# Antibody Fv variants against holo-[acyl-carrier-protein] synthase

The target was bacterial holo-[acyl-carrier-protein] synthase.

Target sequence: MLQIHQGVDIVEVTRFKKVFQKNKDLASDVFTEKERAYCLSRKDPYIHFAGRFAAKEACLKALGMGLSTGIDHTLREIEVLASASGKPVLSVKGWAARTSKRQKINQLTVSISHSANYAVATVILVGNKN

Starting Fv, numbered sequentially along each chain: VH: EVQLVESGGGLVQPGRSLRLSCTASGFTSSRYRTSWVRQAPGKGLEWVAEIFVEYLYVHTEYAESVKGRFTISRDDSKSIVYLQMNSLRTEDTALYYCTRAERLKSEPTGLYFLAMAVWGKGTTVTVSS VL: DIQMTQSPSSVSASVGDRVTITCRASQSIDILLNWYQQKPGKAPKLLIYAASSLLSGVPSRFSGSGSGTDFTLTISSLQPEDFASYFCQQVYRMPRTFGGGTKVEME

All structures and effects described here came from computational prediction, not measurement.

## Step 1: VH Y112I

VH Y112I made predicted binding stronger. Tyr112 had held target Asp72 only through a hydrogen bond between backbones. Isoleucine kept that bond and also packed against Asp72, while VL Tyr92 gained a backbone hydrogen bond to target Thr69. The compact, branched side chain may have fitted more closely here. This variant became the baseline.

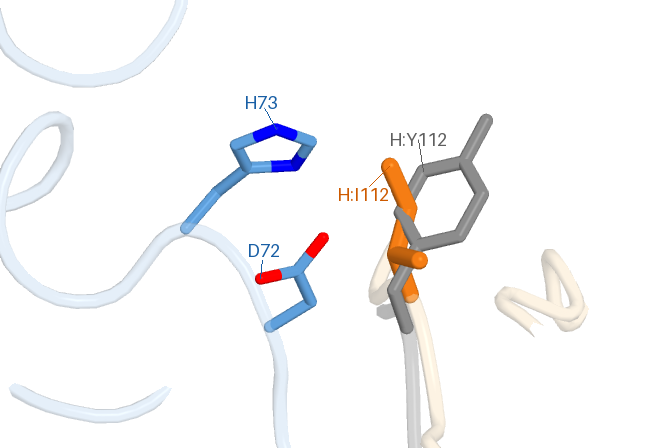
VH Y112I beside target Asp72 and His73, with the old side chain gray, the new one orange and target residues blue. Throughout, dashed lines are the polar contacts of just the one model drawn; the text goes by what most predictions agree on, which may be fewer bonds.

## Step 2: VH I112Y/L114Y and VL Y92L/R93Q

The predicted outcome of VH I112Y/L114Y with VL Y92L/R93Q was a loss of affinity. VH Tyr114 added a hydrogen bond to target Asp72, but VH position 112 stopped packing there. VL Leu92 lacked the tyrosine's contacts with target Trp95 and Arg102 and its bond to Thr69, while VL Gln93 made no lasting contact. No single mutation could be blamed, and none was kept.

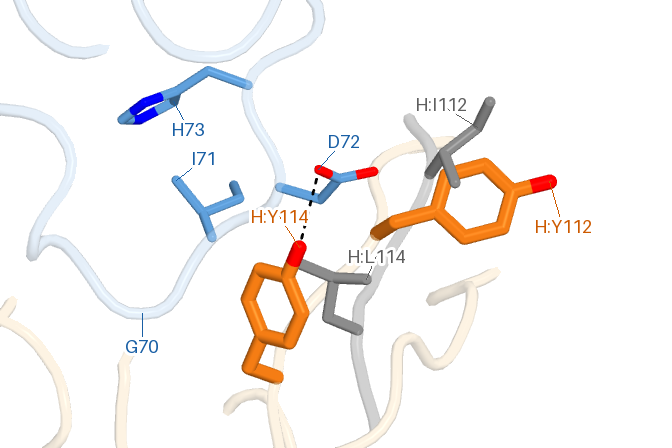
VH I112Y/L114Y with target Gly70, Ile71, Asp72 and His73.

## Step 3: VL M94F

The VL M94F variant was predicted to bind less tightly than the baseline. Both side chains rested against target Ser68, but VH Arg33 and VL Tyr92 lost their hydrogen bonds to target Thr69. With these neighbors, the rigid ring may have been harder to accommodate than flexible methionine. The baseline stood.

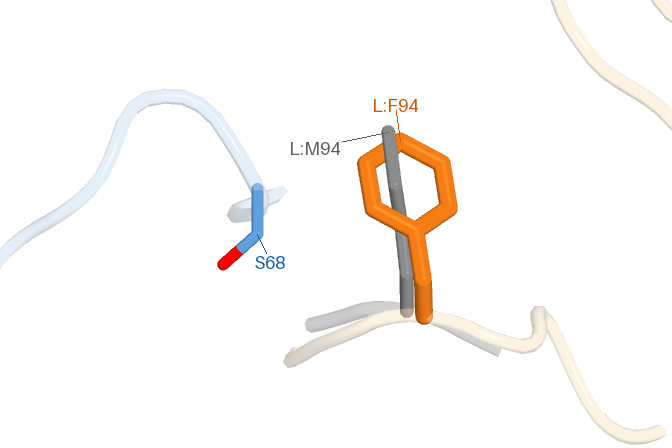
VL M94F next to target Ser68.

## Step 4: VH S30G/L56V/Y57F and VL R96Y

VH S30G/L56V/Y57F with VL R96Y left computed affinity lower. The shorter VH Val56 reached only target Val19, whereas leucine had also touched Arg15, Phe16 and Phe53. Removing the hydroxyls of VH Ser30 and Tyr57 cost hydrogen bonds to target Asn23 and Asp9, respectively. VL Tyr96 added packing against target Ser68, but the combined losses apparently outweighed it. The set was dropped.

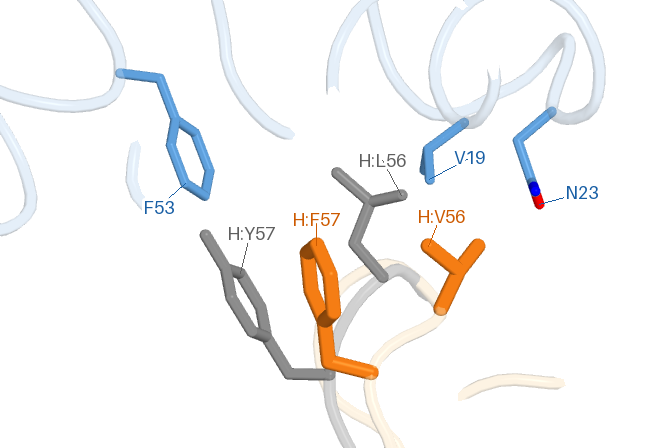
VH L56V/Y57F near target Val19, Asn23 and Phe53, with the old binder overlaid on the new pose.

## Step 5: VH Y55K

VH Y55K made modelled binding much weaker. Tyr55 had lain against the target's helical residues Val19, Asn23, Leu26 and Val30, hydrogen bonding to Asp29 and the Leu26 backbone. Lysine instead touched target Leu67 and formed a salt bridge with Glu57, close to the like-charged Lys61. Neighboring VH Leu56 and Tyr57 also lost contacts. One ion pair probably could not replace a broadly seated aromatic ring, and tyrosine stayed.

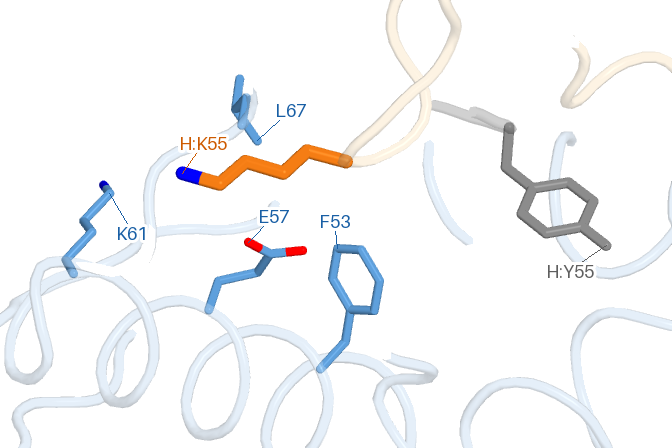
VH Y55K near target Phe53, Glu57, Lys61 and Leu67, with the old binder overlaid on the new pose.

## Step 6: VH F52I

For VH F52I, the prediction was a gain of affinity. Isoleucine packed against target Leu67 as phenylalanine had, and VH Glu54 now did so too. The smaller side chain may have preserved the hydrophobic contact while letting the loop settle closer. The mutation joined VH Y112I in the baseline.

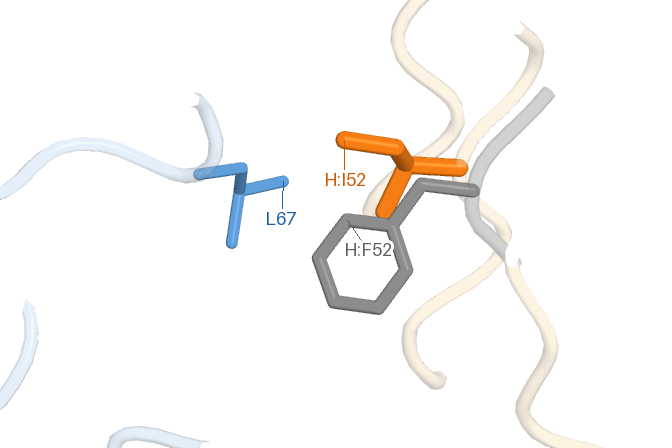
VH F52I beside target Leu67.

## Step 7: VH S30Q

The VH S30Q variant was expected to bind about as tightly as the baseline. Serine's hydrogen bond to target Asn23 gave way to a glancing contact, while VH Tyr55 gained packing against target Asp29. That bond seemed either minor or easily compensated. Serine was retained.

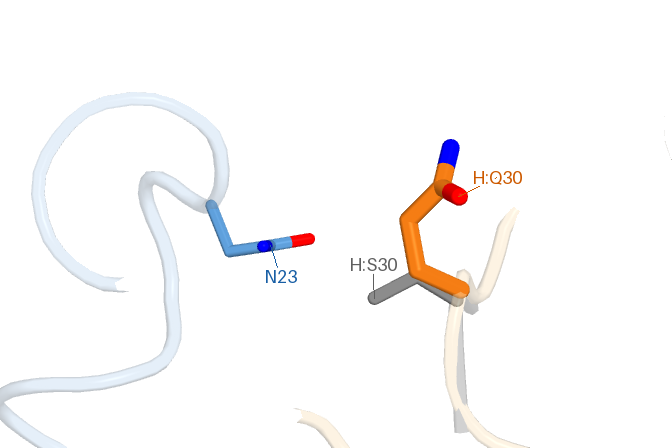
VH S30Q next to target Asn23.

## Step 8: VH F113R

VH F113R left predicted affinity far lower. Arginine still lay against target Ile71, but VH Leu111 lost target Gly94, and VL Asp30 lost both its packing against target Trp95 and its salt bridge with Arg98. New contacts from VH Ser30 and Leu56 did not compensate. A charge beside hydrophobic Ile71 plausibly unsettled the adjoining patch. Phenylalanine stayed.

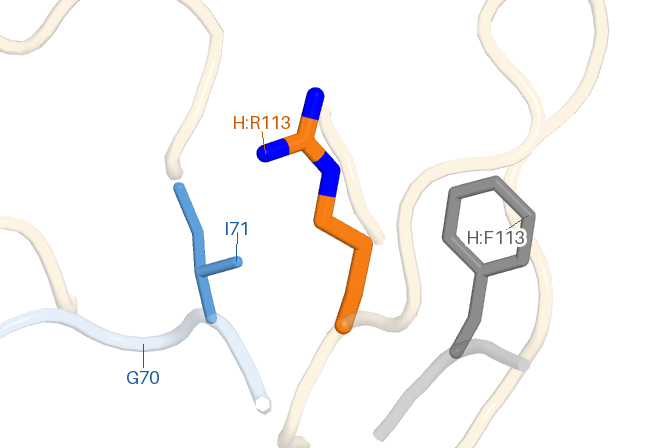
VH F113R with target Gly70 and Ile71.

## Step 9: VH L56E

VH L56E weakened predicted binding. Leucine had nestled among target Arg15, Phe16, Val19 and Phe53, with a backbone hydrogen bond to Arg15. Glutamate kept only Val19 and formed a salt bridge with target Lys22, while VH Tyr57 lost target Asp9 and Glu57. This largely nonpolar patch apparently suited leucine better than a carboxylate. The mutation was dropped.

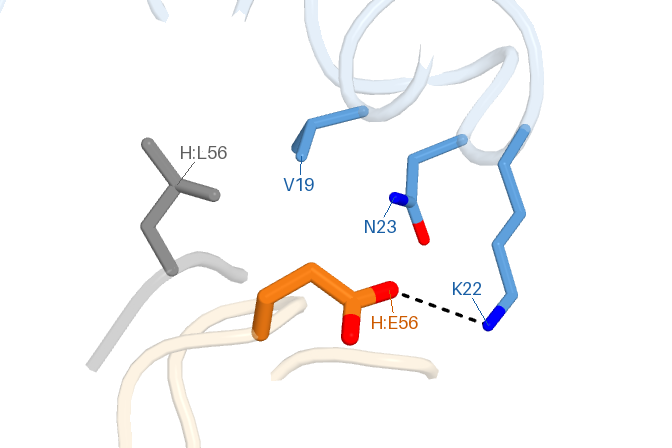
VH L56E near target Val19, Lys22 and Asn23, with the old binder overlaid on the new pose.

## Step 10: VH L114Y

The computed outcome of VH L114Y alone was a loss of affinity. Tyrosine preserved leucine's backbone bond with target Gly70 and its packing along Gly70, Ile71 and Asp72, and even added a hydrogen bond to Asp72. The contacts did not explain the loss. Leucine remained.

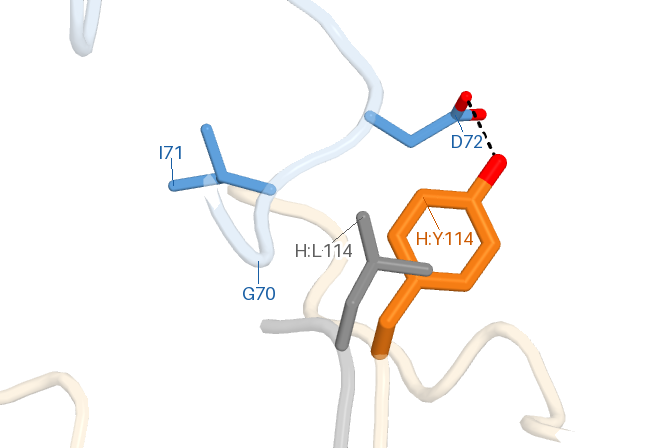
VH L114Y against target Gly70, Ile71 and Asp72.

## Step 11: VL R96Y

The VL R96Y variant bound about as tightly as the baseline in the prediction. Tyrosine took over arginine's hydrogen bond to the backbone of target Ser68 and added packing there, although VH Tyr57 lost its bond to target Asp9. A hydrogen bond donor seemed sufficient here, with or without a charge. The baseline was unchanged.

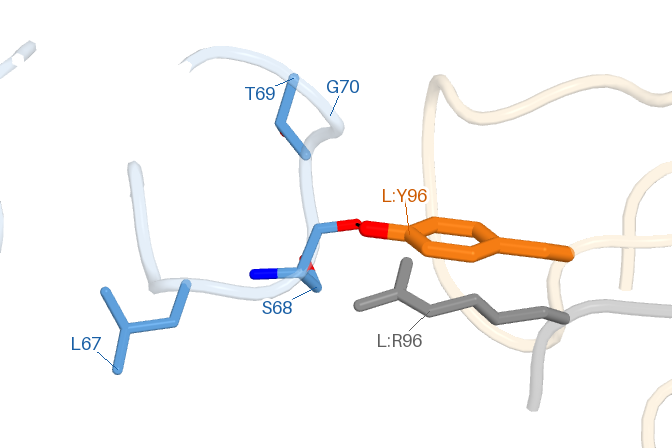
VL R96Y with target Leu67, Ser68, Thr69 and Gly70.

## Step 12: VH L56K

VH L56K left modelled affinity much lower. All of leucine's packing disappeared along with its backbone hydrogen bond, and lysine sat near the positive target Arg15. Repulsion on top of lost hydrophobic contact may explain why it fared worse than glutamate, which had found an opposite charge. Leucine was kept.

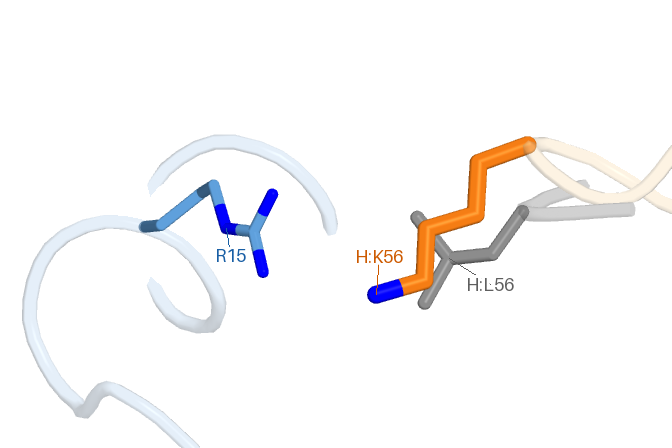
VH L56K near target Arg15, with the old binder overlaid on the new pose.

## Step 13: VH R31G

VH R31G made computed binding weaker. Arginine's salt bridge with target Asp72 vanished, glycine offered no steady contact in its place, and VH Tyr55 stopped packing against target Asn23. The lost charge pairing was a likely cause, though glycine could also have loosened the loop. Arginine stayed.

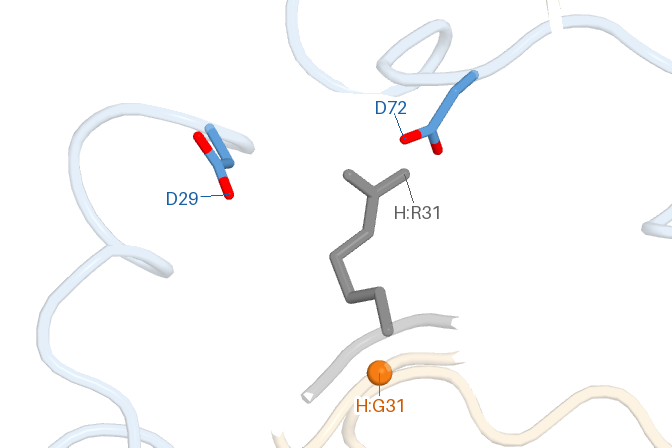
VH R31G with target Asp29 and Asp72.

## Step 14: VH R31G/R33N/Y57I/L114Y

For VH R31G/R33N/Y57I/L114Y, the prediction was a large loss of affinity. VH Gly31 lacked the salt bridge with target Asp72, and VH Asn33 lacked arginine's bonds to the target backbone at Leu67 and Thr69. VH Ile57 traded target Asp9 and Glu57 for Leu67, while VH Tyr114 kept leucine's contacts. R31G and L114Y had each been unfavorable alone, but the shares of the other two were unresolved. None was carried forward.

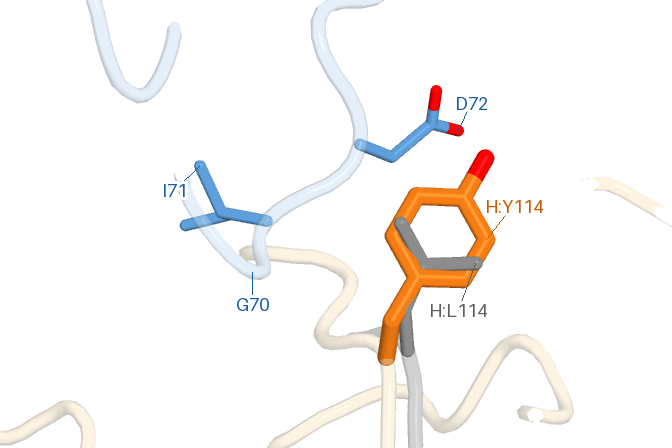
VH L114Y beside target Gly70, Ile71 and Asp72.

## Step 15: VH R33E

The VH R33E variant was predicted to bind about as well as the baseline. Glutamate made no stable contact, giving up both hydrogen bonds to the backbone of target Leu67 and Thr69. Tolerance of even a charge reversal suggested that those bonds contributed little overall. The baseline kept arginine.

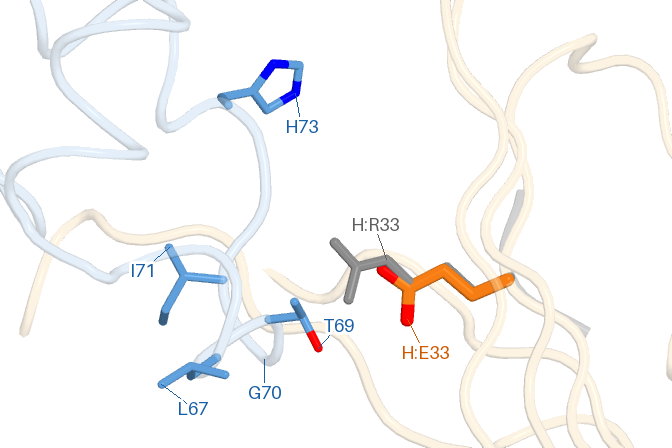
VH R33E near target Leu67, Thr69, Gly70, Ile71 and His73.

## Step 16: VH I112Y and VL V91S/Y92N/M94F

VH I112Y with VL V91S/Y92N/M94F left predicted affinity higher. VH Tyr112 and VL Ser91 kept their backbone bonds to target Asp72 and Gly70, respectively, but lost packing. VL Asn92 gave up bonds to target Thr69 and Arg102, and VL Phe94 still touched target Ser68. Elsewhere, VH Ser30 gained packing against target Asn23 and hydrogen bonds to Asp25.

The local contacts did not account for the gain. Since VH Tyr112 and VL Phe94 had each been the poorer option in single comparisons, their effects probably depended on the surrounding residues. All four mutations were kept.

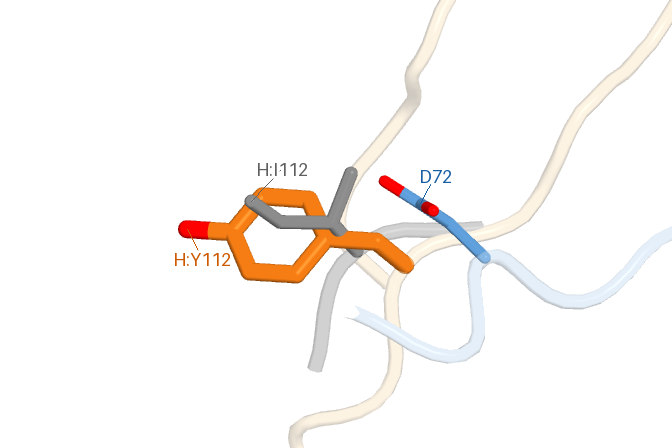
VH I112Y next to target Asp72.

## Resulting design: VH F52I and VL V91S/Y92N/M94F

The step 16 variant ranked best overall, with far stronger predicted binding than the start and a confidently modelled interface. VH position 112 had returned to its starting tyrosine.

Final sequences: VH: EVQLVESGGGLVQPGRSLRLSCTASGFTSSRYRTSWVRQAPGKGLEWVAEIIVEYLYVHTEYAESVKGRFTISRDDSKSIVYLQMNSLRTEDTALYYCTRAERLKSEPTGLYFLAMAVWGKGTTVTVSS VL: DIQMTQSPSSVSASVGDRVTITCRASQSIDILLNWYQQKPGKAPKLLIYAASSLLSGVPSRFSGSGSGTDFTLTISSLQPEDFASYFCQQSNRFPRTFGGGTKVEME

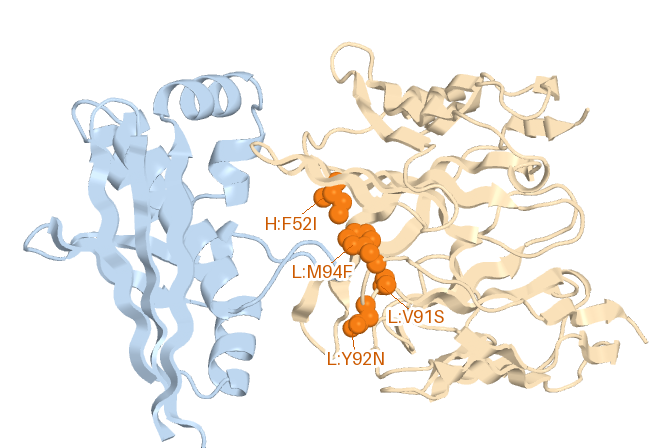
The whole final complex, with the target pale blue, the binder pale orange and side chains that differ from the start as orange spheres.

## What the predictions favored

Against the target's helices, the predictions favored aromatic, hydrogen-bonding VH Tyr55 at Leu26, Asp29 and Val30, and hydrophobic VH Leu56 at Phe16, Val19 and Phe53.

Along the target's loop, they favored aliphatic VH Ile52 at Leu67, nonpolar VH Phe113 at Ile71, VH Leu114 at Gly70 and positive VH Arg31 at Asp72. VH Arg103 also paired with target Asp72 but was never varied. Backbone hydrogen bonds from VH positions 112 and 114 and VL position 91 held this loop through changes of side chain. VL Ser91, Asn92 and Phe94 were favored only as a set with VH Tyr112, while VH positions 30 and 33 and VL position 96 tolerated the single mutations tried.

The predictions argued most strongly against positive charges at VH positions 55, 56 and 113, and also against glutamate at VH 56, glycine at VH 31 and tyrosine at VH 114. A new salt bridge or hydrogen bond did not by itself raise predicted affinity, particularly where it displaced hydrophobic packing.